The target is a PilZ domain-containing protein from Methylobacterium, possibly just one domain of the full chain. Its site is a stretch of beta strands and adjoining loops, approached here by a helical minibinder of 75 residues.

Target sequence: MFERRTSERVVIKQIGSIALDEHRSASCLIYDHSEGGVRLTLPNAVDVPEVFVLSMEQSAAPRVCKVIWRKDEEVGAKFHVPSSRPSIRKA

Starting binder: GEEEEEEVELSKEEIEMAIKMRDAFARRYGKKNPELFKELMERIEEIIKKGKASKKTLRWFKIAMEIYEEMIKNQ

Here is the predicted structure of the unmutated complex.
């Protein structure tokens, strides 16, 4: 078996969407990944809430993130684990 | 705050790259994610039209170029 999944950069350098609130989202560029976190850039970085849901284009599941720092149009955030298991239920 | 942003002129090569990126992003995202595409396209188009950008916008543009390069590498 020569071929394995080569998705070592799935969460790095991609496009994403940030949930600003229940009704709005904003696009962002995801350009760096550190242990347990990401760096993002978007024009209106001041609008990103302290805790936000991040959807990454190359990932099936959104992640909850917490802002660590903000500078200009950039946000550094870590992945936040709000509970041991996300609740998935049919509406 | 009150500091005015200085704009830097893009080289011909940078503008040509922006055009390639615009077209590539439109192909990939224009039907899948229209809201994401609209915001991305508007900023790239402004860069192409003006031929210059602030250092903050150039930082954003450089990051977009890296994403573009990753995108074509995986094709």
């Amino acid at each position: 078996m020569f071929e394995r999944r080569t998705s070592e950069r799935v969460v790095i350098k991609q496009i994403g969407s940030i949930a600003l609130d229940e009704h709005r989202s904003a696009s962002c560029l995801i350009y760096d990944h550190s242990e347990g976190g990401v760096r993002l850039t978007l024009p209106n970085a001041v609008d990103v809430p302290e805790v936000f849901v991040l959807s990454m284009e190359q990932s099936a599941a959104p992640r909850v993130c917490k802002v660590i720092w903000r500078k200009d149009e950039e946000v550094g955030a870590k992945f936040h684990v709000p509970s041991s298991r996300p609740s998935i239920r049919k509406a | 705050g009150e500091e005015e942003e200085e704009e830097v002129e893009l080289s011909k090569e940078e503008i040509e790259m922006a055009i390639k990126m615009r077209d590539a992003f439109a192909r990939r995202y224009g039907k899948k994610n229209p809201e994401l595409f609209k915001e991305l396209m508007e900023r790239i188009e402004e860069i192409i039209k003006k031929g210059k950008a602030s250092k903050k916008t150039l930082r954003w543009f450089k990051i977009a170029m890296e994403i573009y390069e990753e995108m074509i590498k995986n094709q």

At the outset, the binder's helix 3 lies across the target's I15, L29, Y31 and T41, between K13 on one side and the acidic D72, E73 and E74 on the other. Helix 2 meets the target's S27 and P43, and helix 1 reaches its E57. Every structure and binding effect described here is computed, and none has been measured. Swaps always refer to binder residues.

## Variant 1: position 66

Introducing E66->Q leaves predicted affinity about the same. Both side chains rest against the target's K13 from helix 3, so the negative charge seems dispensable here. The starting binder remains the working design.

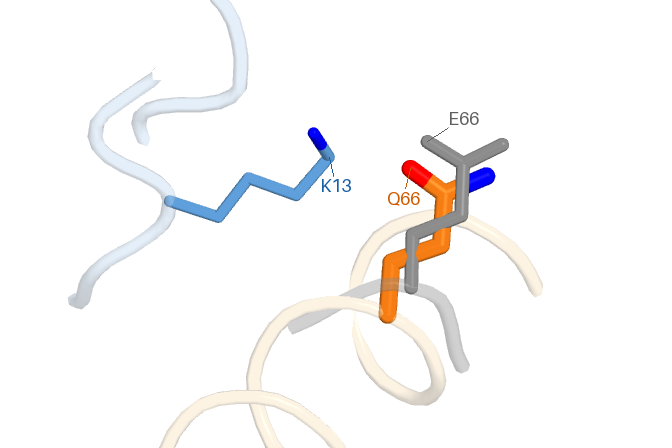
E66->Q beside the target's K13, with the old side chain gray, the new one orange and target residues blue. In every panel, a dashed line is a polar contact in that particular model; the text goes by what most predictions agree on, which may be fewer bonds.

## Variant 2: positions 39 and 40

Following E39->R and L40->F, the target is predicted to be bound far worse, with no reliable placement of the binder. In helix 2, E39 hydrogen-bonds to the target's S27, including its backbone, while L40 grazes I15 and L29. Either larger replacement could crowd this strand surface, but the pair cannot be separated.

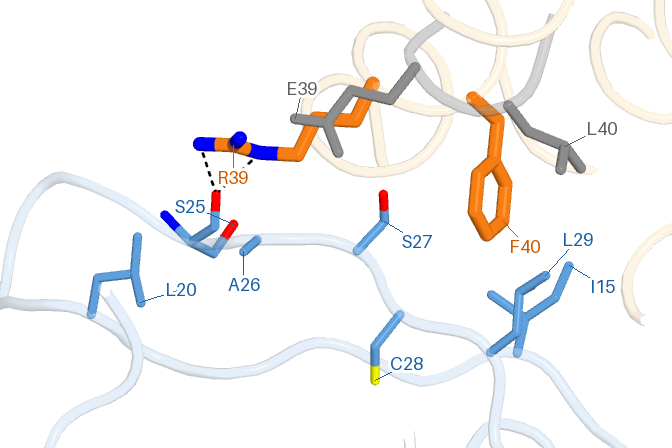
E39->R and L40->F near the target's I15, S27 and L29.

## Variant 3: positions 56 and 59

The variant with K56->A and R59->E shows a large predicted loss and no convincing docking. These helix 3 residues form salt bridges with the target's D72 and E74, respectively. Removing both positive charges and facing an acidic patch with glutamate plausibly costs a lot, though each swap's share is unknown.

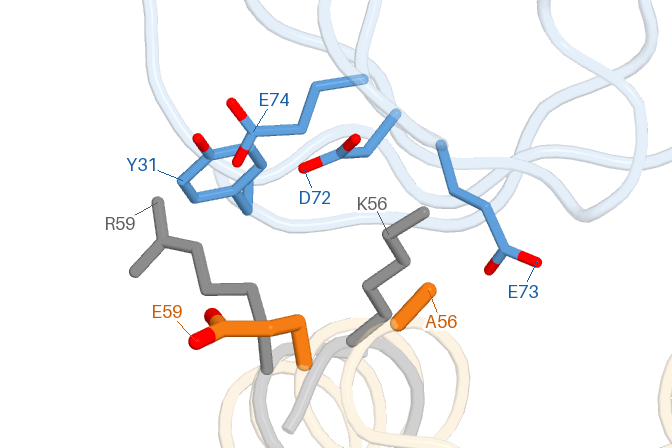
K56->A and R59->E beside the target's D72, E73 and E74.

## Variant 4: position 28

Introducing R28->L sharply lowers predicted affinity, leaving the binding mode unresolved. R28, in helix 1, only brushes the target's E57. Its charge may help at a distance, but so faint a contact does not explain so large an effect.

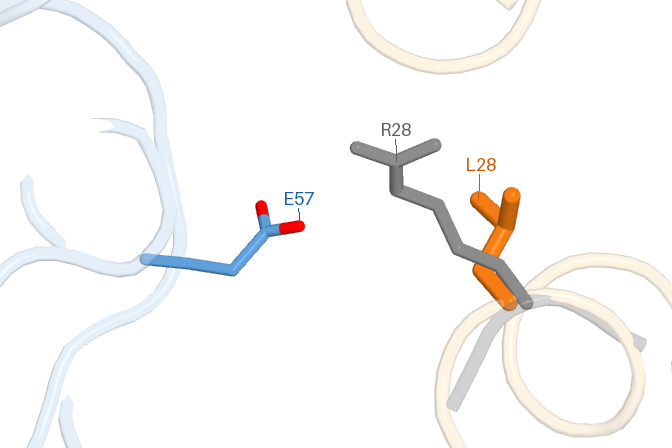
R28->L near the target's E57, with the variant laid onto the earlier design's pose.

## Variant 5: position 67

With I67->E, modelled binding is far worse and no dependable complex emerges. From helix 3, I67 nestles against the target's K13, Q14, I15 and L29. Glutamate would bury a charge beside the hydrophobic I15 and L29, a cost the nearby lysine apparently cannot offset.

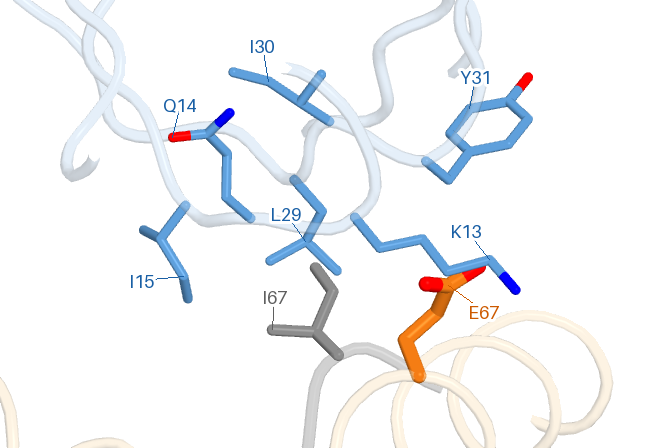
I67->E among the target's K13, Q14, I15 and L29, with the variant laid onto the earlier pose.

## Variant 6: position 63

The I63->A variant suffers a large predicted loss, with no settled position on the target. I63 sits one helical turn from I67 and covers the target's L29, Y31 and T41. Alanine's methyl group is probably too short to fill that space.

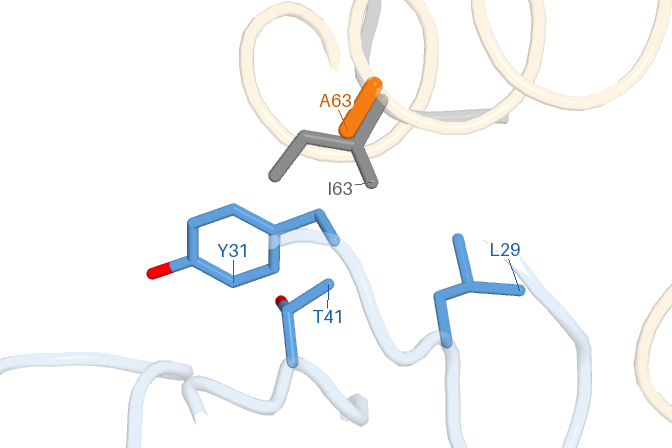
I63->A over the target's L29, Y31 and T41, with the variant laid onto the earlier pose.

## Variant 7: positions 28 and 43

Introducing R28->L with R43->E greatly reduces predicted affinity, and the docking is uncertain. R28 again gives up its light touch on the target's E57. In helix 2, R43 leans on the target's P43 and pairs with E73, which glutamate should repel. Since R28->L alone is already so damaging, we learn little about position 43.

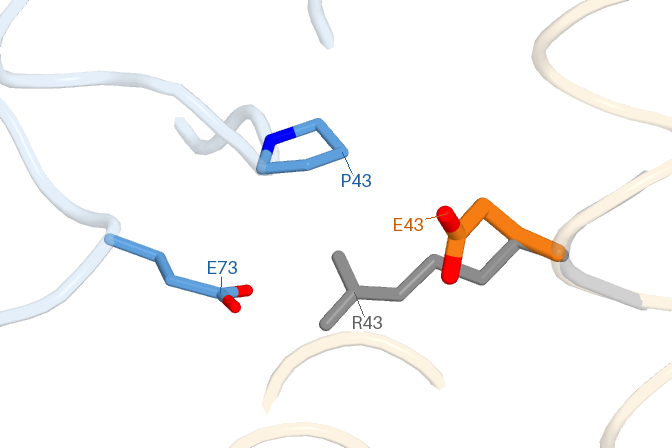
R43->E near the target's P43 and E73, with the variant laid onto the earlier pose.

## Variant 8: position 56

Following K56->V, the target is predicted to be bound better. Lysine lies against the target's D72 and forms a salt bridge with it; valine loses that bridge but packs against both D72 and E73. An exposed ion pair often earns little against water, so a compact side chain fitting the loop may be worth more. This becomes the working design.

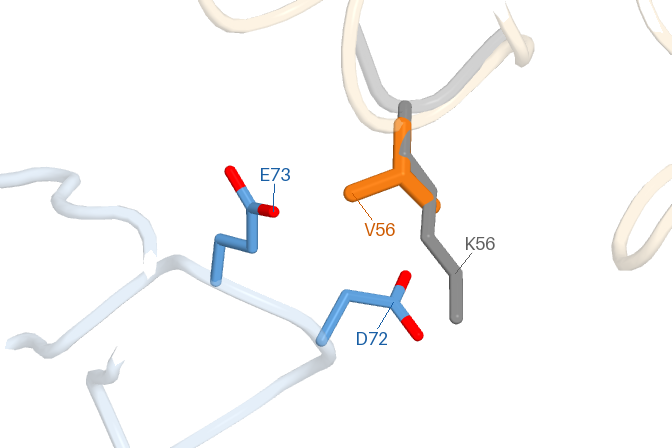
K56->V against the target's D72 and E73.

## Variant 9: position 56

The V56->L variant shows essentially no change in predicted affinity. Leucine touches the same target residues, D72 and E73, suggesting room for either aliphatic shape. The working design keeps valine.

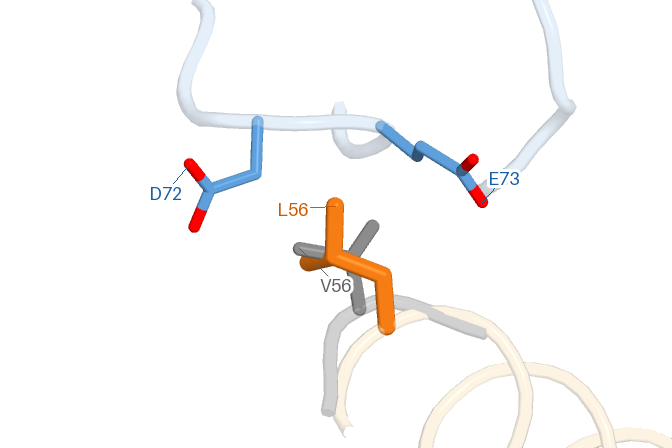
V56->L against the target's D72 and E73.

## Variant 10: position 56

Introducing V56->E causes a steep fall in predicted affinity. Glutamate still touches the target's E73, but puts its carboxylate close to those of both D72 and E73, where valine offers neutral packing. Repulsion is the likely cause.

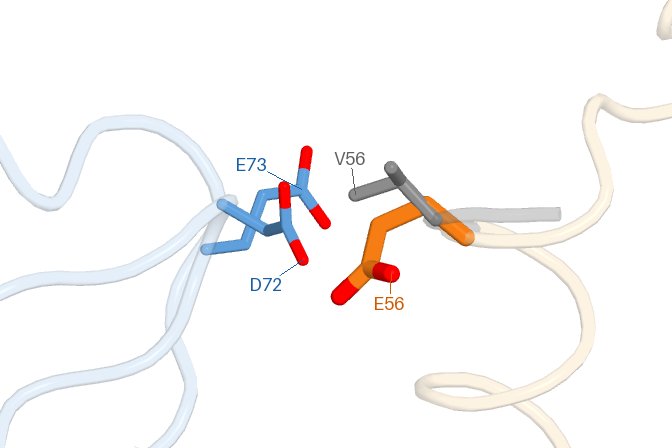
V56->E beside the target's D72 and E73.

## Variant 11: position 64

After A64->Y, the target is predicted to be bound far worse, and the binder cannot be placed with confidence. A64, in helix 3, just reaches the target's L29. That light contact need not mean spare room: a tyrosine ring probably collides with the target or the binder's own helices.

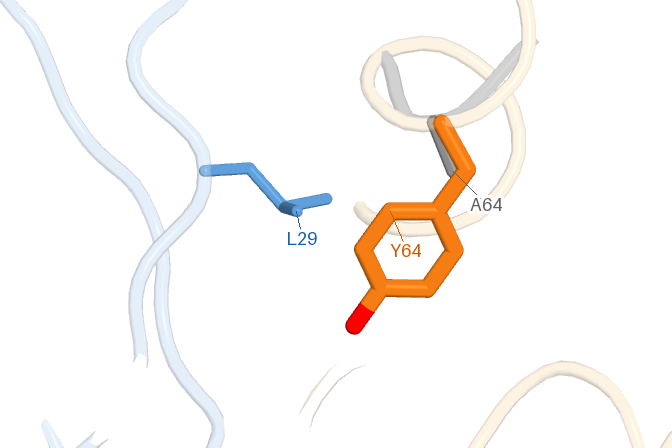
A64->Y near the target's L29, with the variant laid onto the earlier pose.

## Variant 12: position 67

For I67->M, the prediction is a large loss, with no trustworthy complex. Methionine is hydrophobic too, but longer, more flexible and unbranched. Taken with the glutamate result, this suggests that the target's K13, Q14, I15 and L29 favor isoleucine's shape as well as its nonpolar character.

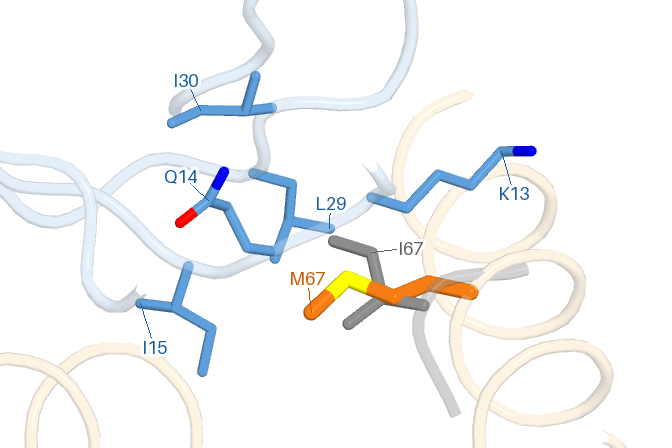
I67->M among the target's K13, Q14, I15 and L29.

## Variant 13: position 39

Introducing E39->D raises predicted affinity. The shorter acid gives up glutamate's hydrogen bonds to the target's S27 and only skims N44, so its own contacts do not explain the gain. Perhaps withdrawing the longer side chain lets helix 2 settle against the strand. D39 joins V56 in the working design.

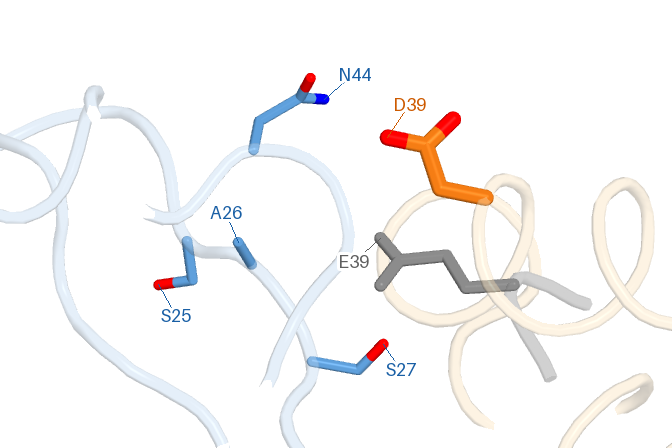
E39->D near the target's S25, A26, S27 and N44.

## Variant 14: positions 56 and 63

Following V56->R and I63->V, modelled binding is far worse. Arginine forms a salt bridge with the target's E73 but loses valine's contact with D72. V63 still reaches L29, Y31 and T41, while the binder's R59 stops packing against the target's E74. Bulk at 56 or thinner packing at 63 could be responsible; the new ion pair evidently does not compensate.

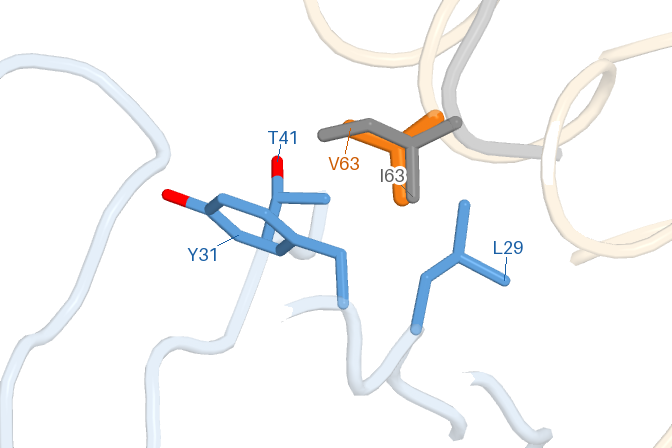
I63->V over the target's L29, Y31 and T41.

## Variant 15: position 63

I63->A, now in the design carrying V56 and D39, again gives a large predicted loss and no reliable docking. The gains elsewhere apparently cannot replace isoleucine's coverage of the target's L29, Y31 and T41.

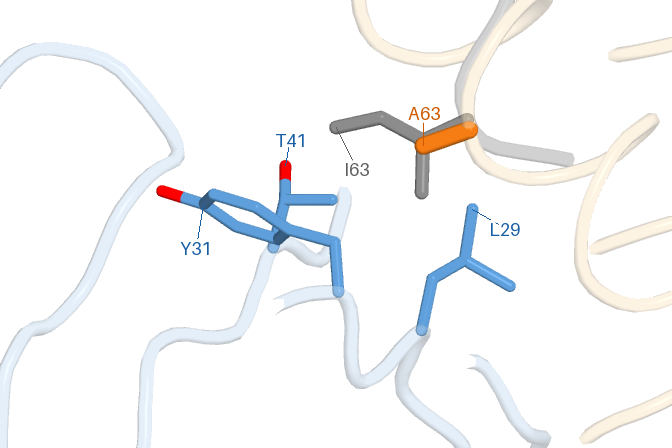
I63->A beside the target's L29, Y31 and T41, with the variant laid onto the earlier pose.

## Variant 16: positions 36 and 70

Introducing L36->V with E70->Q improves predicted affinity. In helix 2, L36 lies against the target's S17, S25, A26 and S27. Valine lets go of S17 and keeps the rest, and its backbone now hydrogen-bonds to S27, including a backbone-to-backbone link, as though the shorter side chain allows a closer approach.

In helix 3, E70 began paired with the target's R9 but has no persistent partner in the working design. Glutamine rests on the target's K13 and hydrogen-bonds to its backbone. Either swap could supply the gain, and both are carried forward.

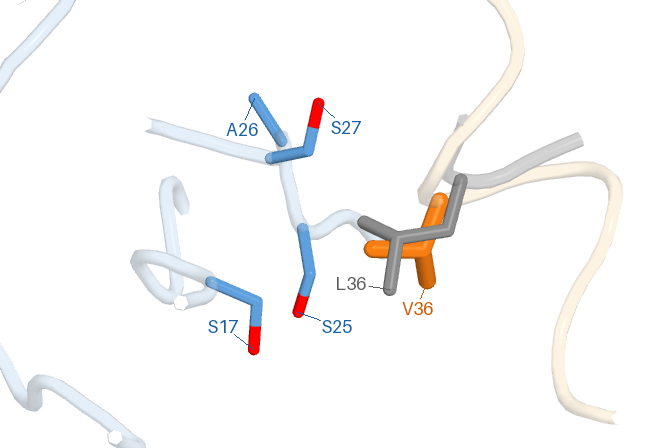
L36->V beside the target's S17, S25, A26 and S27.

## Variant 17: positions 56 and 70

With V56->K and Q70->W, the target is predicted to be bound far worse, with no clear binding mode. Lysine undoes the earlier favorable swap beside the target's D72 and E73, while tryptophan replaces glutamine's hydrogen-bonding amide with a bulky ring beside K13. Earlier designs dock with K56, which casts suspicion on tryptophan without isolating it.

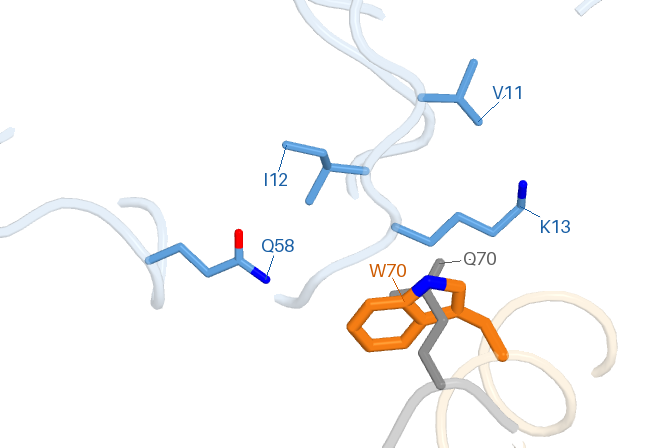
Q70->W near the target's V11, I12, K13 and Q58.

## Variant 18: position 70

The Q70->M variant shows about the same predicted affinity. Methionine keeps the packing on the target's K13 without the backbone hydrogen bond, so that bond appears optional for a slender side chain that can lie along the lysine. The working design keeps glutamine.

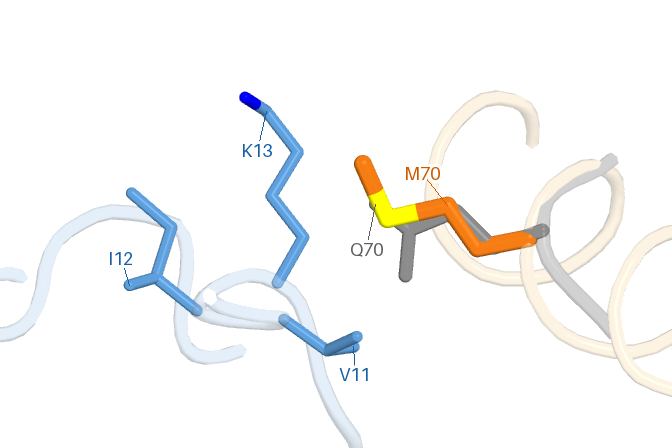
Q70->M beside the target's V11, I12 and K13.

## Variant 19: position 37

Introducing F37->M lowers predicted affinity. From helix 2, the phenylalanine ring sits against the target's I15 and S27, whereas methionine scarcely reaches I15. The binder's L40 picks up packing on I15, but V36 loses its backbone-to-backbone bond with S27. The ring probably both fills space and holds the helix in register, and F37 stays.

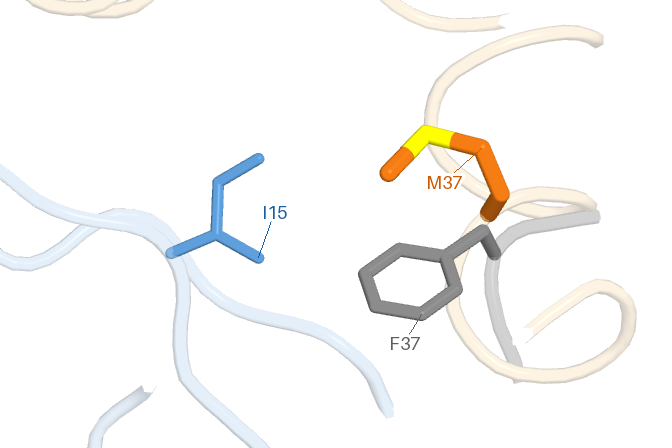
F37->M near the target's I15, with the old binder laid onto the new pose.

## What this target wants

The best design is variant 16, carrying L36->V, E39->D, K56->V and E70->Q. It is predicted to bind far better than the starting binder, with a confidently modelled interface.

Final binder: GEEEEEEVELSKEEIEMAIKMRDAFARRYGKKNPEVFKDLMERIEEIIKKGKASKVTLRWFKIAMEIYEQMIKNQ

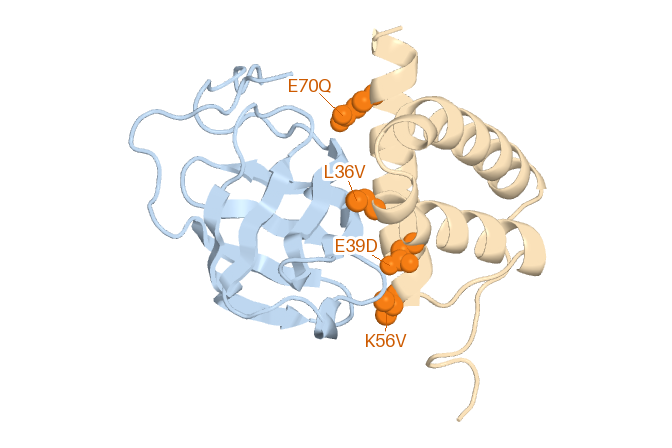
The final complex, with the target pale blue, the binder pale orange and side chains that differ from the start as orange spheres.

The predictions favor a closely fitted hydrophobic center: isoleucine at binder position 63 over the target's L29 and Y31, isoleucine at 67 against K13 through I15 and L29, phenylalanine at 37 on I15 and S27, and little bulk at 64. The binder's W60, on the target's L29, T41 and L42, and Y29, on I15 and E57, complete this surface, though neither is varied.

Along the target's S25 to S27, the favored design has short side chains, V36 and D39, and hydrogen-bonds through its backbone. Against the target's D72 and E73, position 56 does best with valine or leucine. Beside the target's K13, glutamate or glutamine serves at 66, and glutamine or methionine at 70. Around the rim, the binder's R28, R43 and R59 pair with the target's E57, E73 and E74, respectively, although only R28 is tested alone.

The predictions argue against an acid at 56, leucine at 28, alanine at 63, a large ring at 64, glutamate or even methionine at 67, and methionine at 37. Arginine at 39 or 56, phenylalanine at 40, glutamate at 43 or 59, valine at 63 and tryptophan at 70 also deserve caution, but appear only in paired swaps.